Fitting a nanobody to a bacterial glutaredoxin family protein

The target is a bacterial protein of the glutaredoxin family, or possibly one domain of it. The site spans a strand and its nearby loops, flanked by two helices, and mixes hydrophobic side chains with charged ones. The binder is a 125-residue nanobody, numbered sequentially rather than by an antibody scheme.

Target sequence: MTSILKPKVYMKSTCPFCFKFLLFLSEAGLLEQFEIISADGNDDAEMDKYREFLQEETGQAASFPTVEIAPGEYLADSDVLIDYFAAKHEIDKTSLQTLAYYLQGPFKAQISLFKENRALKEQLGS

Starting nanobody: EVQLQASGGGFVQPGGSLRLSCAASGYTFRFVPIGWFRQAPGKEREFVSAILYVDVTLTYYADSVKGRFTISRDNSKNTVYLQMNSLRAEDTATYYCAPIRAGSGGYFSSDNPYWGQGTQVTVSS

This is the structural model for those sequences.
């Protein structure tokens, strides 16, 4: 398998799953090995360009974060990406205390609030 | 257009074994997770196992099958296999393979828009 020396990470700036992966990379000391391509999640035209590009490259609906891990080969899903790079670089994920704090607290709280907001809007606006 | 064909199902007694195959045609799924799902009569389709074959192989299993089922791949045949050992009556279901969408750590969503025909596995004495 031909590896990419500096893999490209496609991110959406407003996405907590993208920050989850970015935090992993930073705490694991891997961040400088990646080229970060962050689309402005508040810019519909820019997001449409990246969604179209990724759909063309992967044959699936675009997902963020996504990494080009070899020429023309893409891997997505923040949890799968963390598993992959942790195994590849022999990172003990249990040693990443900042990531664990985020996932057990702020990340869970953000997702819970998002779900509650959607449910309330369906009750009020349906 | 990508097509996955599940095969290898059959009738087997409890404690028996079967090997399912999931063959891809079209383009290669080397870096896209390929997963097995199953649906018993009257139940929702549920995740069974997934594999990602890259330079680092990652495998995932539902708790109900861990230790009994083994997922693997043959890169030369673009085929994923599910070896099912120690089969039980509750494993009776139609089994489907699919490219699975990202976003489910350890578990992959059953919201795949392209379910092909499955392969029937029946475990009965």
């Amino acid at each position: 398998m031909t590896s990419i020396l500096k893999p490209k990470v496609y991110m959406k700036s407003t996405c907590p799953f993208c920050f989850k992966f970015l935090l992993f990379l930073s705490e694991a000391g891997l961040l400088e090995q990646f080229e970060i391509i962050s689309a402005d999640g508040n810019d519909d035209a820019e997001m449409d360009k990246y969604r179209e590009f990724l759909q063309e490259e992967t044959g699936q609906a675009a997902s963020f974060p996504t990494v080009e891990i070899a020429p023309g080969e893409y891997l997505a899903d923040s949890d799968v990406l963390i598993d992959y790079f942790a195994a590849k670089h022999e990172i003990d994920k249990t040693s990443l205390q900042t990531l664990a704090y985020y996932l057990q607290g702020p990340f869970k709280a953000q997702i819970s609030l998002f779900k509650e907001n959607r449910a309330l809007k369906e009750q009020l606006g349906s | 257009e990508v097509q996955l064909q599940a095969s290898g199902g059959g009738f087997v007694q409890p404690g028996g074994s079967l090997r399912l195959s999931c063959a891809a045609s079209g383009y290669t799924f080397r870096f896209v997770p390929i997963g097995w799902f199953r649906q018993a009569p009257g139940k929702e389709r549920e995740f069974v196992s997934a594999i990602l074959y890259v330079d680092v192989t990652l495998t995932y299993y539902a708790d109900s099958v861990k230790g009994r089922f083994t997922i693997s791949r043959d890169n030369s045949k673009n085929t994923v296999y599910l070896q099912m050992n120690s089969l039980r009556a509750e494993d009776t279901a139609t089994y489907y393979c699919a490219p699975i969408r990202a976003g489910s750590g350890g578990y992959f969503s059953s919201d795949n828009p392209y379910w092909g025909q499955g392969t029937q596995v029946t475990v009965s004495s």

All structures here are computed, as is every verdict on whether a mutation helps, hurts or leaves binding alone. Mutations are always in the nanobody, and each round builds on the current lead, initially the starting design.

Round 1 makes D55Q and L58I in CDR2. Asp55 hydrogen bonds to the target's Tyr84 and forms a salt bridge with its Lys88, while Leu58 rests against its Asp83 and Tyr84. The variant scores below the start and is dropped. The model cannot place it reliably. Glutamine lacks the charge for a salt bridge, a plausible cost, though isoleucine may share the blame.

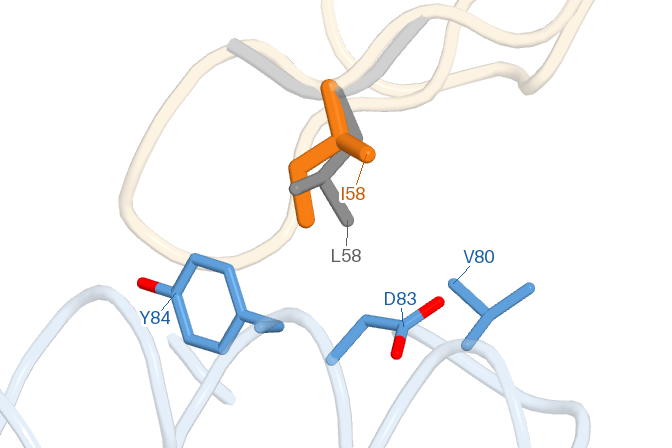
L58I overlaid on the earlier pose near target Val80, Asp83 and Tyr84, with the old side chain gray, the new one orange and target residues blue. Only one of the repeated predictions is pictured each time, with dashes for its possible hydrogen bonds; a bond that most other predictions lack is treated as absent in the text.

Round 2 tries V54A, where the CDR2 valine only grazes the target's Ile69 and Tyr84. The modelled interaction gets stronger, making this the current lead. Ala54 just brushes Tyr84, but CDR3 gains contacts with target Gln60, Leu75 and Ala76. Perhaps the smaller side chain lets the nanobody settle differently.

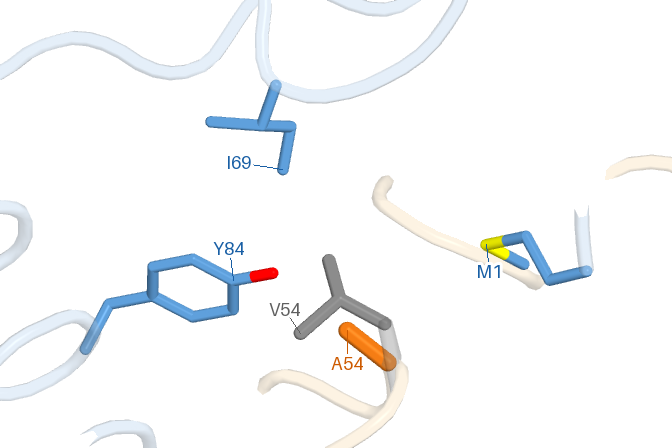
V54A beside target Met1, Ile69 and Tyr84.

Round 3 pairs P33L in CDR1 with A102G in CDR3. Pro33 has no lasting contact, and the backbone of Ala102 hydrogen bonds to the target's Gln60. The pair scores above the lead and is kept. The pose shifts: Leu33 reaches target Val80, Gly102 skims Ser63 and Asp77, and the nanobody's Phe31 leaves Ile69 and Glu73. Extra hydrophobic contact and a more flexible loop could both contribute.

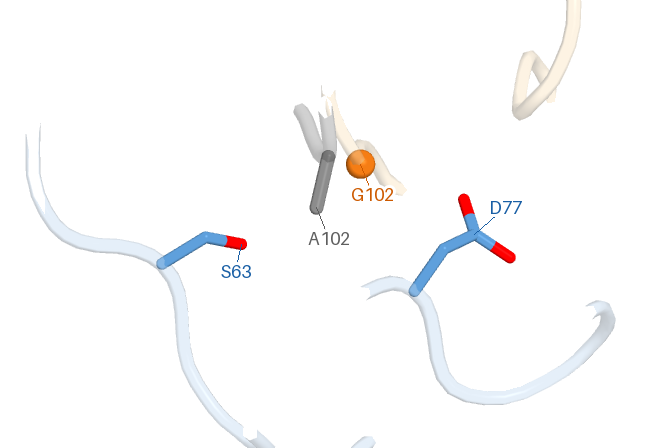
A102G near target Ser63 and Asp77, with the old binder laid onto the new pose.

Round 4 brings V56E and G102K. Val56 lies against the target's Tyr84 and Lys88, and Gly102 sits lightly by its Ser63 and Asp77. The variant scores far below the lead and is discarded. No dependable pose emerges, even though both new charges have opposite charges nearby. Glutamate may spoil a hydrophobic contact, or lysine may not fit.

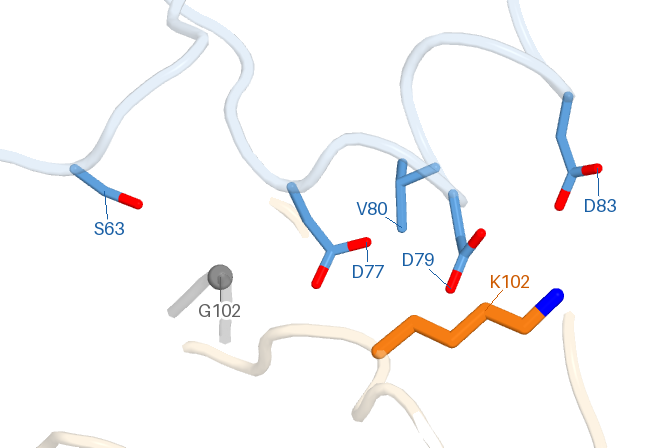
G102K overlaid on the earlier pose near target Ser63, Asp77 and Asp79.

Round 5 tests V32Y and Y107H. Val32 contacts the target's Ile69, Glu73 and Leu75, and Tyr107 its Asp79 and Val80. The score holds about level, so the lead stays. Tyr32 gives up Leu75 and His107 only grazes Asp77, but the nanobody's Leu58 and Tyr60 gain packing on the target's helix, which may compensate.

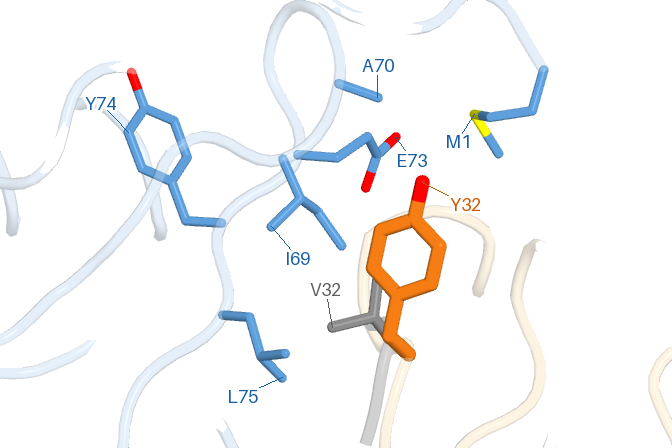
V32Y among target Ile69, Glu73 and Leu75.

Round 6 combines L52I and R101N. Leu52 touches the target's Leu75 and Tyr84, and Arg101 leans on its Gln60 and Ala61. Predicted binding strengthens, and both mutations carry forward. Ile52 adds Val80 to its partners, while Asn101 hydrogen bonds to the backbone of Ala61 and, through its own backbone, to Ser63. In CDR1, Val32 gains a backbone hydrogen bond with target Tyr74. Fuller hydrophobic packing and better polar pairing are both plausible causes.

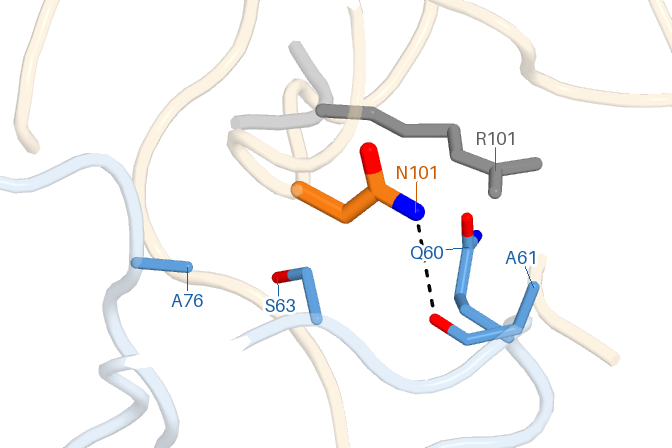
R101N beside target Gln60, Ala61 and Ser63.

Round 7 makes R30K and Y53I. Arg30 shares a backbone hydrogen bond with the target's Tyr74, and Tyr53 has no persistent partner. This design scores above the lead and replaces it. Lys30 keeps that bond and adds packing on target Thr58, while Ile53 stays off the target. The nanobody's Leu58 trades Tyr84 for Ala87. These small differences do not clearly explain the gain.

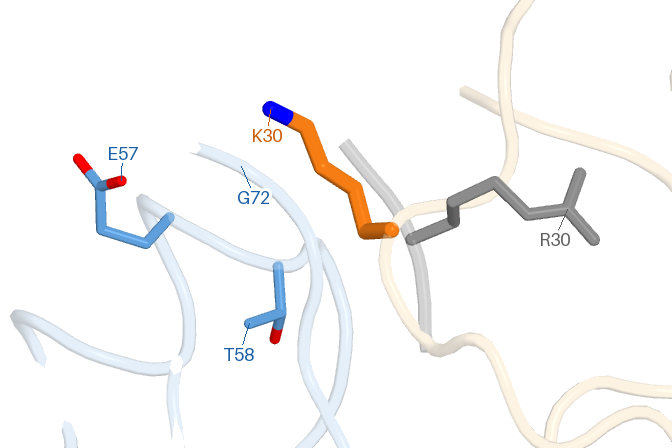
R30K near target Glu57, Thr58 and Gly72.

Round 8 tries N101S, replacing the asparagine that bonds to the target's Ala61 and Ser63. The modelled interaction is essentially unchanged, and Asn101 stays. Serine makes both hydrogen bonds and also touches Gln60, suggesting that either small polar residue can serve this loop.

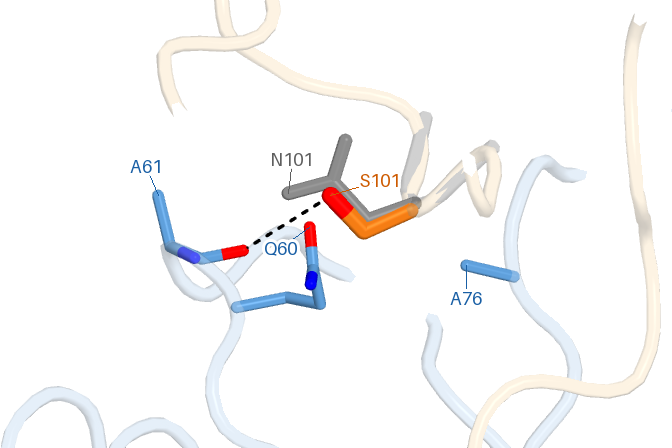
N101S beside target Gln60, Ala61 and Ala76.

Round 9 is F31L, at a ring that lies against the target's Thr58, Gln60 and Tyr74. It scores on a par with the lead and is not adopted. Leucine reaches the same partners, so this spot seems to need hydrophobic bulk without requiring an aromatic ring.

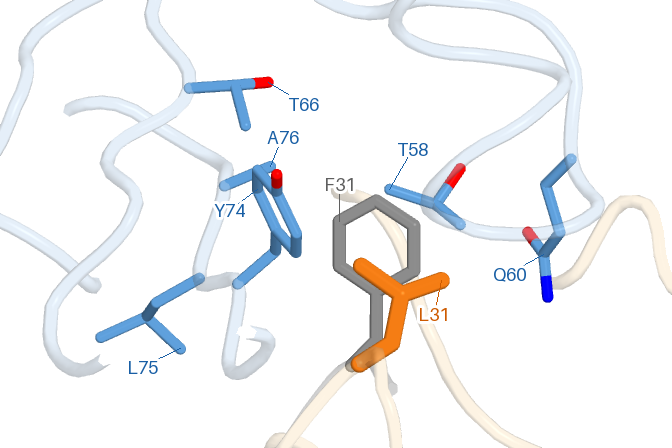
F31L among target Thr58, Gln60 and Tyr74.

Round 10 pairs V32Q with A54F. Val32 touches the target's Glu73 and Leu75 and bonds to the backbone of Tyr74, while Ala54 skims Ile69, Glu73 and Tyr84. The modelled interaction gets weaker, and the pair is rejected. Gln32 hydrogen bonds to Glu73 but leaves Leu75, and Phe54 presses against Ile69, Ala70 and Glu73. Meanwhile the nanobody's Ile52 loses Val80. The new contacts may come at the expense of more useful hydrophobic ones.

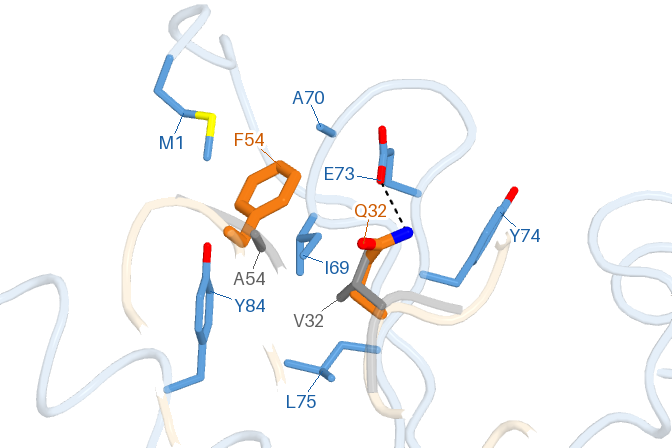
V32Q and A54F near target Ile69, Ala70, Glu73 and Leu75.

Round 11 introduces I52F and G106H. Ile52 sits against the target's Leu75, Val80 and Tyr84, and Gly106 just reaches its Asp77. The result falls far below the lead, which stands. Phe52 swaps Val80 for Ile69, His106 finds no regular partner, and the pose moves. CDR1 loses the Lys30 backbone bond and Phe31's hold on target Thr58 and Gln60. The ring at 52 may be too large, though it is not tested alone.

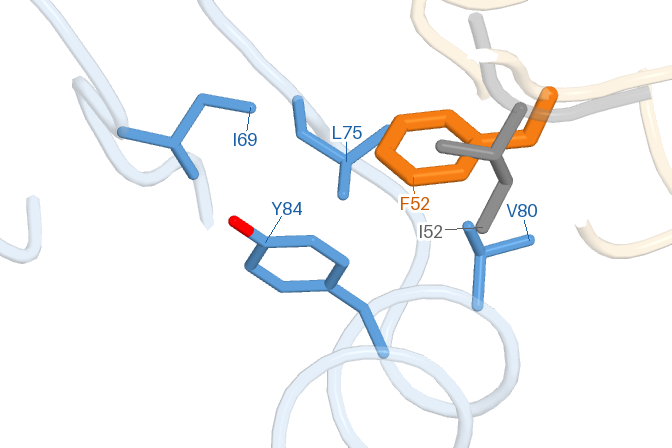
I52F among target Ile69, Leu75, Val80 and Tyr84.

Round 12 makes L33Q and A54S. Leu33 rests on the target's Val80, and Ala54 brushes its Ile69, Glu73 and Tyr84. Predicted binding gets much weaker, and neither mutation is kept. Ser54 makes the same light contacts, but Gln33 moves to Leu75, and both CDR1 backbone bonds to target Tyr74 disappear. A polar amide on this hydrophobic patch is the likelier culprit.

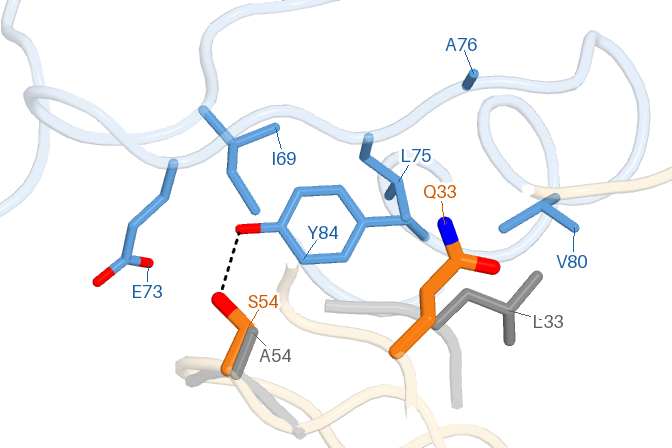
L33Q and A54S near target Ile69, Leu75, Val80 and Tyr84.

Round 13 combines K30R and F31L. Lys30 contacts the target's Thr58 and the backbone of Tyr74, and Phe31 its Thr58, Gln60 and Tyr74. The score barely moves, leaving the lead in place. Those contacts survive, and Arg30 adds hydrogen bonds to the backbone of target Glu56 and Glu57, to no evident benefit. Since F31L alone is neutral, lysine and arginine look interchangeable here, hinting that Y53I matters in round 7.

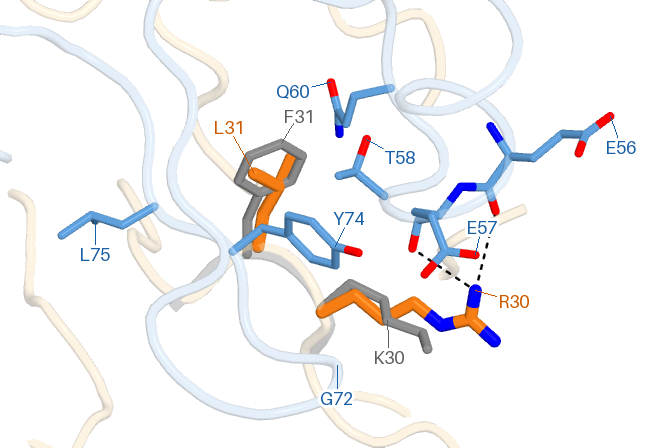
K30R and F31L near target Glu56, Glu57, Thr58 and Tyr74.

Round 14 tests F29I and L33I. Phe29 grazes the target's Gly72, and Leu33 lies on its Val80. The variant scores below the lead and is set aside. Ile29 has no stable contact. Ile33 touches both Leu75 and Val80, but the nanobody's Leu58 loses Ala87 and its Tyr60 loses Val80. Different branching at 33 may disturb the fit, or Phe29 may help shape CDR1.

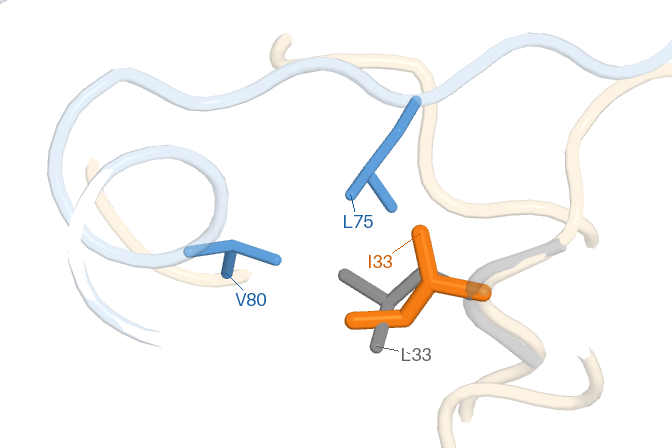
L33I beside target Leu75 and Val80.

Round 15 tries G106L and F108Y in CDR3. Gly106 skims the target's Asp77, and Phe108 leans on its Val80. Predicted binding stays much the same, as does the lead. Leu106 brushes Asp77 and Val80, while Tyr108 loses steady contact, suggesting that this part of the loop contributes little.

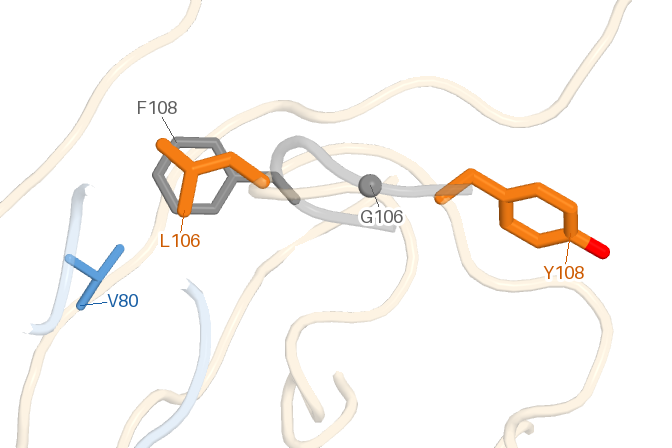
G106L and F108Y near target Val80, with the old binder laid onto the new pose.

Round 16 makes G106R, again at the glycine near the target's Asp77. It scores level with the lead and is not retained. Arginine forms no lasting contact despite the acid nearby. With leucine also tolerated here, I52F looks the likelier cause of the drop in round 11.

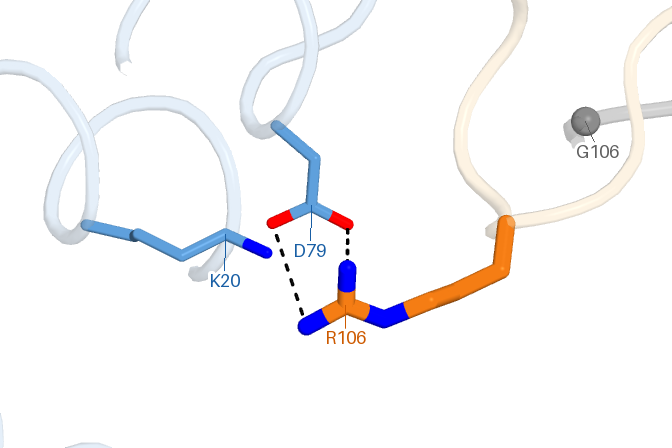
G106R near target Lys20 and Asp79, with the old binder laid onto the new pose.

The best design is the lead from round 7, carrying R30K, P33L, L52I, Y53I, V54A, R101N and A102G. It scores far above the start, and its interface is predicted with confidence.

Final nanobody: EVQLQASGGGFVQPGGSLRLSCAASGYTFKFVLIGWFRQAPGKEREFVSAIIIADVTLTYYADSVKGRFTISRDNSKNTVYLQMNSLRAEDTATYYCAPINGGSGGYFSSDNPYWGQGTQVTVSS

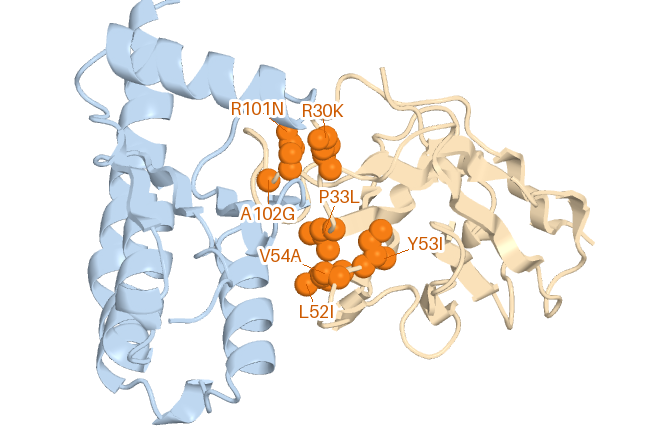
The final complex, with the target pale blue, the binder pale orange and side chains that differ from the start as orange spheres.

The predictions favor a binder that covers the target's Leu75, Val80 and Tyr84 with medium-sized aliphatic side chains, here Leu33 and Ile52, with a small residue at 54. Along the target's helix, the best design keeps Asp55 paired with Tyr84 and Lys88, hydrophobic Val56 and Leu58 beside it, and the framework's Tyr60 bonded to Asp83. CDR1 holds the target's Tyr74 through backbone bonds from positions 30 and 32, with phenylalanine or leucine at 31 against Thr58 and Gln60. A small polar residue at 101 suits the target's Ala61 and Ser63, while 106 looks permissive.

The warnings all come from paired mutations, so they are less certain. The predictions argue against a polar residue at 33, a large ring at 52 or 54, removing the charge at 55, and adding charges at 56 and 102 just because an opposite charge lies nearby.